# Maturing an antibody against the meromycolate extension acyl carrier protein

The surface that matters here is a greasy patch on a small helical protein. A loop supplies phenylalanine, leucine and several polar residues, the helix after it adds leucine and valines, and a second helix closes the far side with proline, leucine and valine. The target is the meromycolate extension acyl carrier protein, one of a family that carries growing fatty-acid chains between enzymes. The binder is an antibody Fv, a heavy-chain and a light-chain variable domain.

Target sequence: MSLMKKDILSKLQKTISDAKGIAIDDITYNTSFSQLSLDSLDLVELVVMVKKEYQVSLKPEDLVHFNNIEDVCNCIERASNI

Starting binder sequence: VH: QVQLVQSGAEVKKPGSSVKVSCKASGGSISILEISWVRQAPGQGLEWMGWILPAIDWINYAQKFQGRVIITADESSNTAYMELNSLKSEDTAVYYCAKQRAEYYLGPSQPAIIYMDIWGQGTMVTVSS VL: DIVLTQTPLSLPVSLGDQASISCRSSQSLLLVNGDNSLHWYLQKPGQSPKLLIYKASNRYSGVPDRFSGSGSGTDFTLKISRVEAEDLGVYFCSQGYRIDSITFGAGTKLELK

Folding the sequences together gives this model.
């Protein structure tokens, strides 16, 4: 759902911006995770936010296979429709 | 500022189990990555596994898969390592260590993981 | 499994000597951002290991500047410019390139001649 993906992107933007100091407008669907080194706290905050907002339990093994932000959005949207 | 204090030395019989505790102070165990490493007398270091409690992310070394159980209890701010079916070659000093990690998402799952704060070690002796 | 080979296994020195320890990895530890997942620890007699160098070349807090790390990919070196008595012990290299397989070199014992 395009509307749900936009909401997920907004939440990811805020979480990443708060963690890494990157401007929200610089975080897009195409933003590559290979250039973002996520530490343990970053991962915890991401997983906790997704569980709280979407009732989805992200698996850590899924996170390490994502190439960009859109992959994360698609994963969350897919899991929330089950 | 994080400190890790381990439980005291243990003497065990073959076939039994041991559970070593690692209490954290100066930080919440839930957001710490805690690694377990052992060292047999006169030997090198051998990684056993690690846990990130807040997201139930646990990785075990292949050698210990099925014999080791790593857990954490947030209410006591303590991590645990349990090693089952003890043999004499399990005699070692067991360390917990706080690790730092950087995860690079991509096709090969690369990471940078290193241990910046170590507990004092727990001697476990397995003898008949 | 990534194998780390340290040489030498024993390094006798006199105080004030320069010391050099090699660690060779069975595969590259280099990340896309230029960092290497190769680290150095010192274990003094009767003590826990302590972090010295992380990401090949970064000194951990409180580590004297006589310690330096270098190398990239598969070949790494730890150097001590002037060995002091408190530097004696066993040096381990370690890699954390894979989340499920952290490994250590066999160690290099730095000891007095």
């Amino acid at each position: 759902m395009s509307l749900m993906k936009k909401d997920i992107l907004s939440k990811l933007q805020k979480t990443i911006s708060d963690a890494k100091g990157i401007a929200i407008d610089d975080i897009t669907y195409n933003t590559s995770f290979s250039q973002l080194s996520l530490d343990s706290l970053d991962l915890v905050e991401l997983v906790v936010m997704v569980k709280k907002e979407y009732q989805v339990s992200l698996k850590p093994e899924d996170l390490v296979h994502f190439n960009n932000i859109e992959d994360v959005c698609n994963c969350i949207e897919r899991a929330s429709n089950i | 500022q994080v400190q890790l204090v381990q439980s005291g030395a243990e003497v065990k019989k073959p076939g039994s189990s041991v559970k070593v505790s690692c209490k954290a102070s100066g930080g919440s165990i839930s957001i710490l990555e805690i690694s377990w490493v052992r060292q047999a007398p006169g030997q090198g270091l051998e990684w056993m596994g690690w846990i990130l409690p807040a997201i139930d992310w646990i990785n075990y070394a292949q050698k210990f898969q099925g014999r080791v159980i790593i857990t954490a209890d947030e209410s006591s701010n303590t991590a645990y390592m349990e090693l089952n079916s003890l043999k004499s070659e399990d005699t070692a000093v067991y360390y917990c260590a706080k690790q730092r990690a950087e995860y690079y998402l991509g096709p090969s799952q690369p990471a940078i993981i290193y241990m910046d704060i170590w507990g004092q070690g727990t001697m476990v002796t397995v003898s008949s | 499994d990534i194998v780390l080979t340290q040489t030498p296994l024993s390094l006798p020195v006199s105080l004030g000597d320069q010391a050099s320890i090699s660690c060779r990895s069975s595969q590259s530890l280099l990340l896309v951002n230029g960092d290497n997942s190769l680290h150095w620890y010192l274990q003094k007699p009767g003590q826990s290991p302590k972090l010295l160098i992380y990401k090949a070349s970064n000194r951990y807090s409180g580590v004297p500047d006589r310690f330096s790390g270098s190398g990239s990919g598969t070949d790494f070196t730890l150097k001590i410019s002037r060995v002091e008595a408190e530097d004696l012990g066993v040096y381990f290299c370690s890699q954390g390139y894979r989340i499920d397989s952290i490994t250590f070199g066999a160690g290099t014992k730095l000891e007095l001649k």

Every structure and every outcome below was computed; the changes in binding are predictions, and nobody measured them here. Residues are numbered sequentially along each chain as shown.

In the starting design, the heavy chain made all the main contacts. In CDR-H1, E33 hydrogen-bonded to target S40. In CDR-H2, L52, A54 and I55 lay against target V44, with I55 also reaching V47 and P60, while W57 covered L43 and P60. In CDR-H3, Y103 paired backbone to backbone with target L38, Y104 met S37, L105 sat among F33, L38 and L63, and Q109 touched V64.

## The CDR-H3 tip on the target's loop

The first variant changed heavy-chain Y to E at position 103. The old tyrosine shared a backbone hydrogen bond with target L38 and rested its side chain on L43. The edit was predicted to be deleterious. In the model E103 lost both interactions and kept only a marginal contact with L38. One likely reason is charge: the new acid sat near target D39, which is also negative. The starting design remained the best design so far.

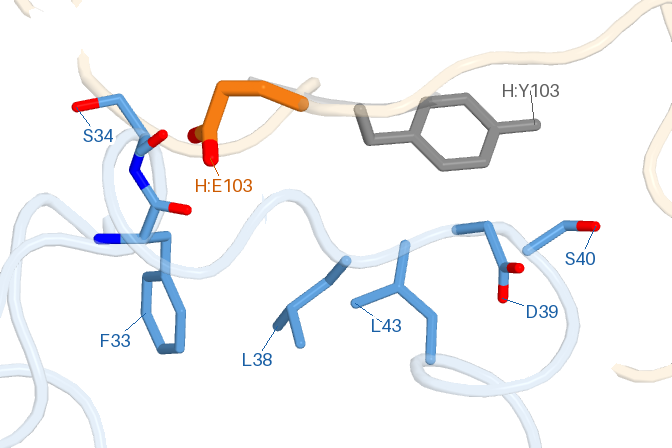
Heavy-chain Y103E beside target L38, D39 and L43, with the old side chain in gray, the new one in orange and the target's residues in blue. These views use one predicted model apiece and draw its polar contacts as dashes; the description keeps to bonds found in a majority of the models.

The next variant took heavy-chain L to I at position 105, where leucine nestled among target F33, L38 and L63. Computed binding was about level with the starting design, so the edit was not kept. I105 still met F33 and L63, and exchanged L38 for F66. The swap probably mattered little because both side chains are similar in size and equally greasy.

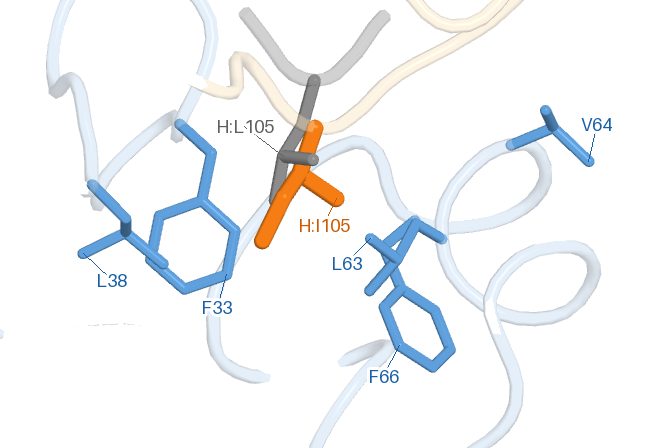
Heavy-chain L105I among target F33, L38, L63 and F66.

At heavy-chain position 109, further along CDR-H3, Q was replaced by G. The glutamine had rested against target V64. This variant ranked about the same as the starting design, which stayed in place. G109 made no lasting contact with the target, so the glutamine's touch on V64 seems to have contributed little to the predicted binding.

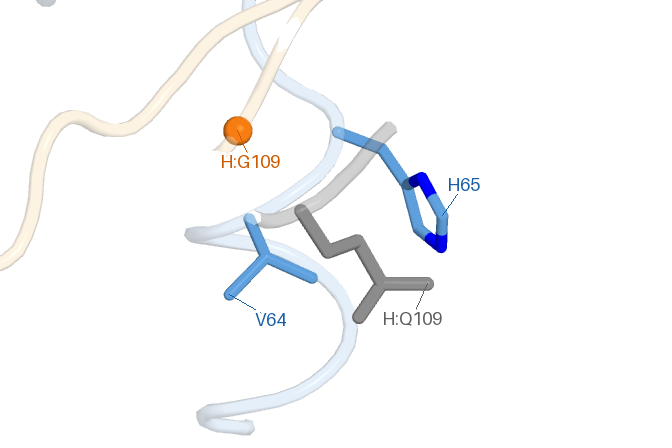
Heavy-chain Q109G near target V64.

Position 103 came up again, this time as Y to R, with the same backbone bond to target L38 and the same contact with L43 at stake. The edit was predicted to be neutral, and the best design so far did not change. R103 kept the backbone bond but gave up L43, while neighboring Y104 gained target S34. Set beside the glutamate variant, this suggests that a positive charge near D39 is easier to accommodate than a negative one.

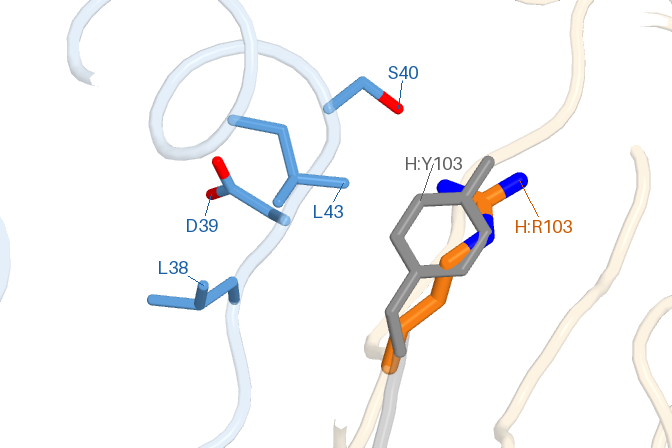
Heavy-chain Y103R beside target L38, D39 and L43.

Another variant made two heavy-chain edits together: Y to S at position 103 and L to E at position 105. The first residue held the backbone bond to target L38 and touched L43; the second filled the space among F33, L38 and L63. The pair scored below the starting design and was dropped. S103 preserved the backbone bond, but E105 had only fleeting contact with F33, F66 and N67, and Q109 lost V64. A charged acid is a poor match for a greasy pocket, which may explain the drop, though the two edits were never separated.

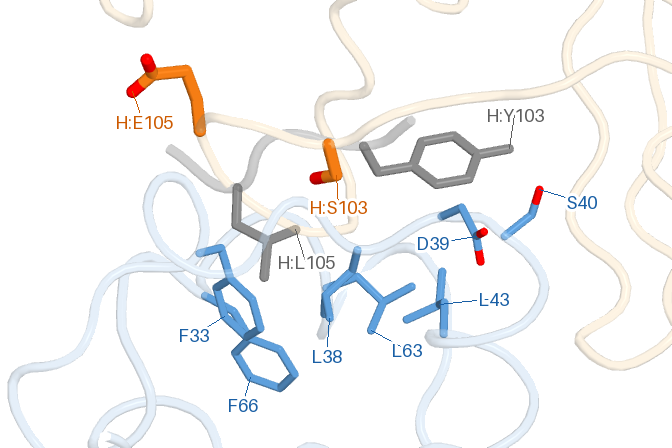
Heavy-chain Y103S and L105E near target F33, L38, L43, L63 and F66.

Position 105 was then changed from L to F, again in the space lined by target F33, L38 and L63. This variant ranked higher than the starting design, and F105 was carried forward in the best design so far. The phenylalanine lay against F33, L43, L63 and V64, reaching further toward the second helix, while Y103 gained D39 and Y104 gained S34. The larger aromatic ring probably covered more of the greasy surface than leucine could.

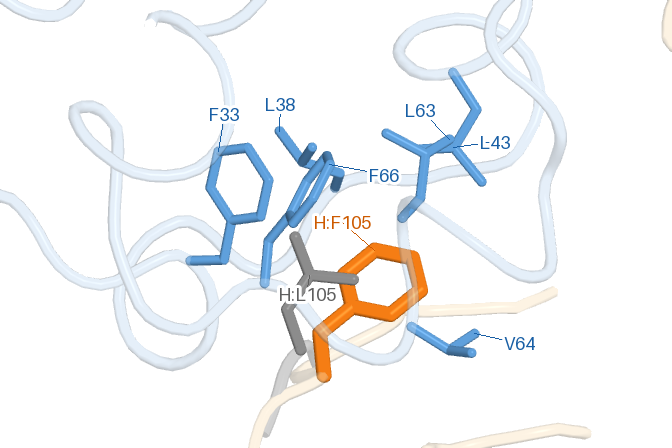
Heavy-chain L105F among target F33, L38, L43, L63 and V64.

Two edits then came together, one in each chain: heavy-chain P to H at position 107 and light-chain I to S at position 99, in CDR-L3. The proline only grazed target N67, and the isoleucine only grazed V64. Computed binding went down, and neither edit was kept. H107 brushed V64 and N67, S99 had no lasting contact, Y104 picked up L36, F105 picked up L38, and Y103 let go of D39. These small shifts don't explain the result, and the blame cannot be assigned to either edit.

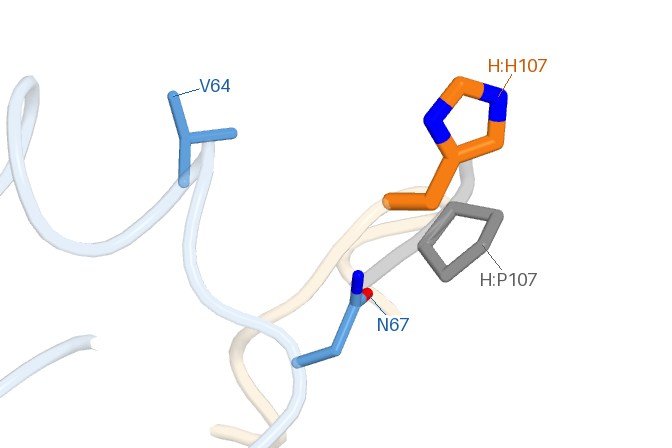
Heavy-chain P107H near target V64 and N67.

Heavy-chain position 107 was also edited alone, from P to S, with the same slight contact with target N67 as its starting point. The variant scored level with the best design so far, which was retained. S107 grazed N67 just as the proline had. With so little contact before or after, a neutral prediction is unsurprising.

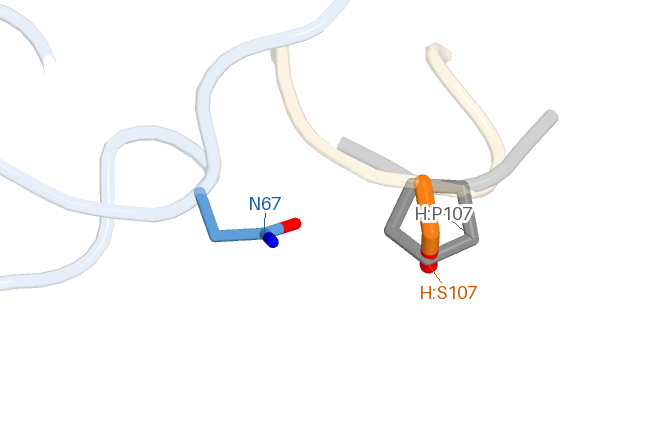
Heavy-chain P107S near target N67.

## CDR-H2 on the helices

In CDR-H2, heavy-chain L became Y at position 52, where the leucine lay against target S40 and V44. The edit was expected to hurt badly, ranking far below the best design so far, and was discarded. Y52 kept both neighbors and even added a hydrogen bond to the backbone of S40. W57 gained interactions with L58 and K59, but E33 lost its contact with S40, Y103 lost D39 and Y104 lost S34. The bulkier tyrosine may have disturbed those neighbors, though the contacts alone don't account for so large a fall.

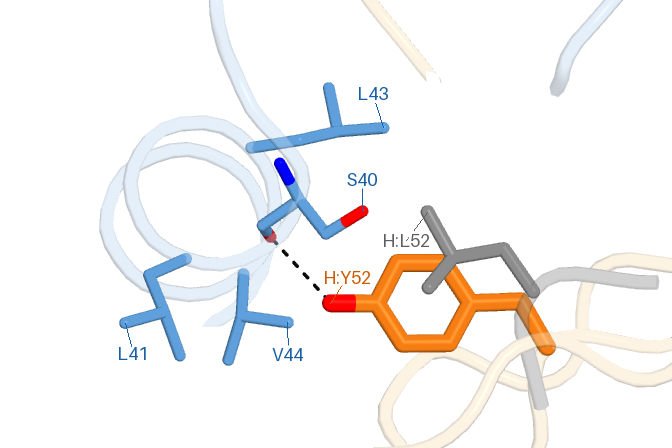
Heavy-chain L52Y beside target S40, L43 and V44.

Heavy-chain W was next replaced by V at position 57, where the tryptophan spanned target L43 and P60. This variant ranked lower, and W57 was kept. V57 still met P60 but no longer reached L43. I55 moved onto L43, while F105 exchanged L43 and V64 for L38 and F66. The short valine was probably too small to cover the surface that tryptophan had covered.

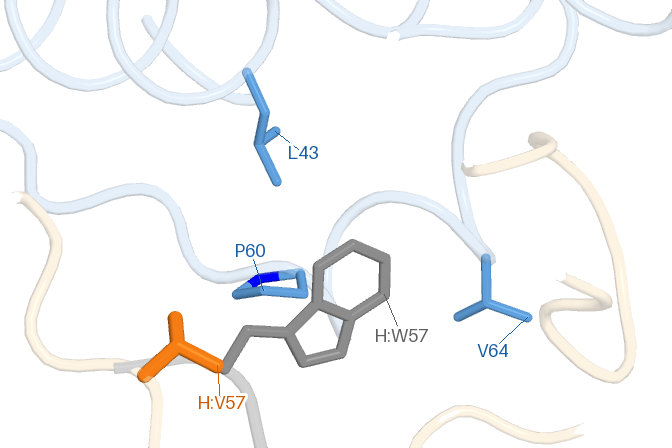
Heavy-chain W57V near target L43, P60 and V64.

Position 52 was edited again, from L to M, with the same contacts to target S40 and V44 at risk. Computed binding fell far below that of the best design so far, and the leucine stayed. M52 held on to S40 but lost V44. That lost greasy contact is a plausible part of the cause, but it seems modest for so large a drop.

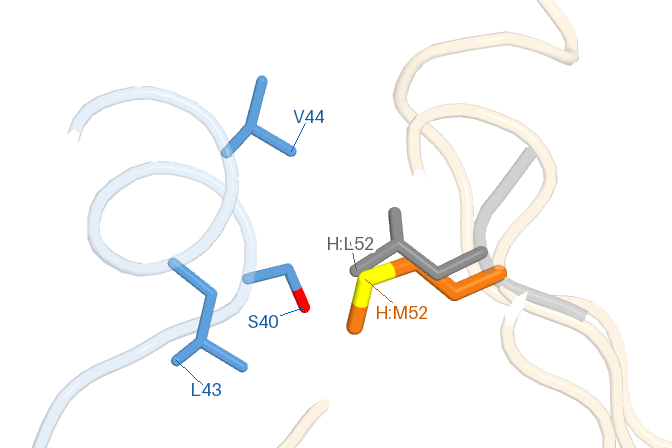
Heavy-chain L52M beside target S40, L43 and V44.

Position 57 was likewise tried as W to M, again starting from contacts with target L43 and P60. The edit was predicted to be neutral, so the best design so far was unchanged. M57 kept both contacts, although F105 traded V64 for L38 and F66. Methionine is greasy and longer than valine, which may be why it stood in for tryptophan where valine did not.

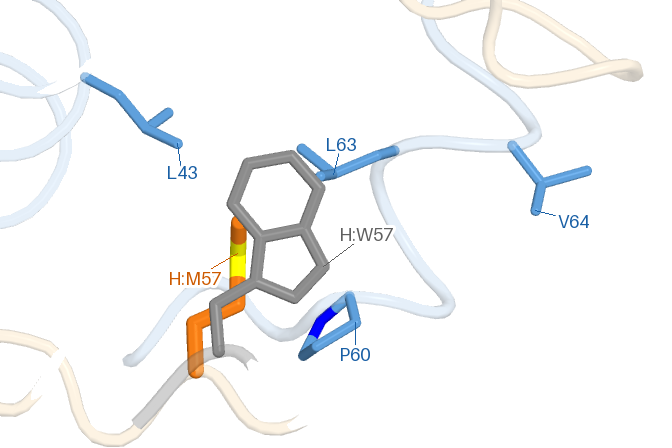
Heavy-chain W57M near target L43, P60, L63 and V64.

## The far end and the base of CDR-H3

Toward the end of CDR-H3, heavy-chain P became S at position 110. The proline had no lasting contact with the target. The edit was predicted to be beneficial, and S110 joined F105 in the best design so far. S110 made no lasting contact either. Around it, I55 gained L43 and Y104 moved from S34 to Q35 and L36, while L52 lost S40 and Y103 lost D39. Any benefit was therefore indirect, perhaps through a change in the loop's flexibility, since serine is less rigid than proline.

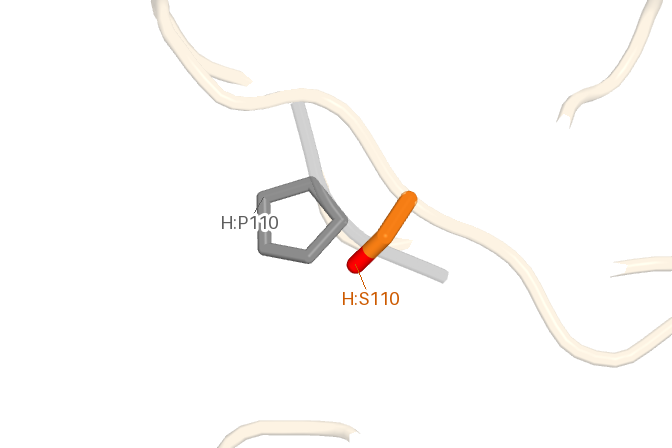
Heavy-chain P110S, with no target residue close enough to be drawn.

Near the start of the same loop, heavy-chain E was changed to T at position 102. The glutamate had made only slight contact with target L38 and D39. The variant scored below the best design so far, and E102 was retained. T102 settled against S37 and F105 gained F33, but Y104 lost Q35 and L36, and I55 lost L43. The losses at neighboring residues may have outweighed the new contacts.

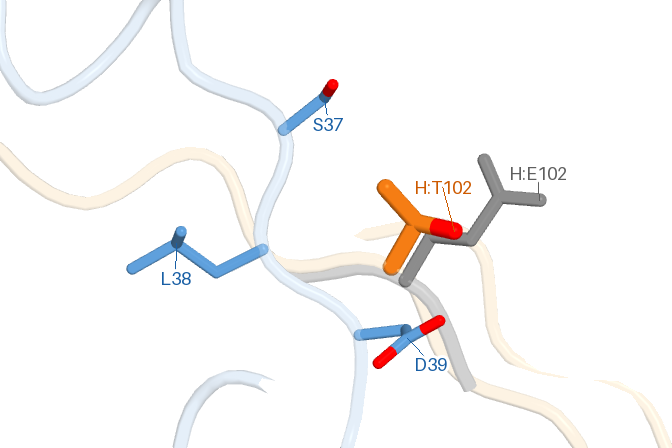
Heavy-chain E102T near target S37, L38 and D39.

## Positions away from the contact surface

One variant paired heavy-chain S to P at position 28, in CDR-H1, with light-chain I to P at position 99, in CDR-L3. Neither old residue had a lasting contact with the target. Together the edits were expected to help: the variant ranked above the best design so far, and both prolines were carried forward. Neither proline touched the target steadily, so the contacts don't explain the gain. Proline can stiffen a loop, which is a possible reason, but the two edits were not tested apart.

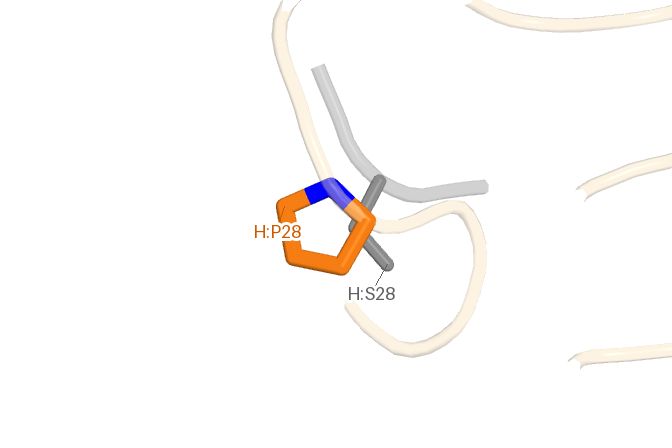
Heavy-chain S28P, with no target residue close enough to be drawn.

This was the overall best design, with heavy-chain P28, F105 and S110 and light-chain P99. It was predicted to bind far better than the starting design.

Final binder sequence: VH: QVQLVQSGAEVKKPGSSVKVSCKASGGPISILEISWVRQAPGQGLEWMGWILPAIDWINYAQKFQGRVIITADESSNTAYMELNSLKSEDTAVYYCAKQRAEYYFGPSQSAIIYMDIWGQGTMVTVSS VL: DIVLTQTPLSLPVSLGDQASISCRSSQSLLLVNGDNSLHWYLQKPGQSPKLLIYKASNRYSGVPDRFSGSGSGTDFTLKISRVEAEDLGVYFCSQGYRPDSITFGAGTKLELK

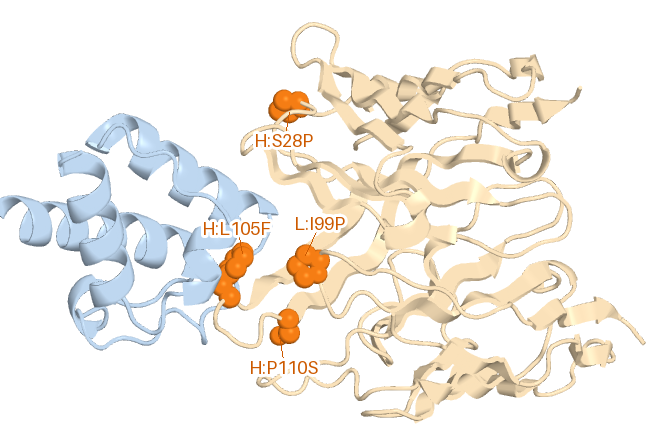
The whole final complex, with the target in pale blue, the binder in pale orange and the side chains that differ from the start as orange spheres.

## What this target wants from a binder

The predictions favor a greasy heavy-chain surface laid across the target's loop and helices. Position 105 is central: phenylalanine did best, leucine and isoleucine were equivalent, and glutamate appeared only in a losing pair. Position 52 favors leucine, since tyrosine and methionine both fell far behind. Position 57 needs a long or broad greasy side chain that covers L43 and P60; tryptophan and methionine served equally, and valine did not.

At position 103, the backbone bond to L38 looks worth keeping, though it does not guarantee a good result. Tyrosine and arginine were equivalent, while glutamate, near D39, is best avoided. E102 is better left alone, and E33, never edited, kept its hydrogen bond to S40 in the final model.

Positions 107 and 109 tolerated serine and glycine respectively, so they offer room for change, with some doubt about histidine at 107. Serine at 110 was favored without touching the target, as were the prolines at heavy-chain 28 and light-chain 99, whose separate contributions remain unknown. Residues outside the contact surface are therefore worth testing too.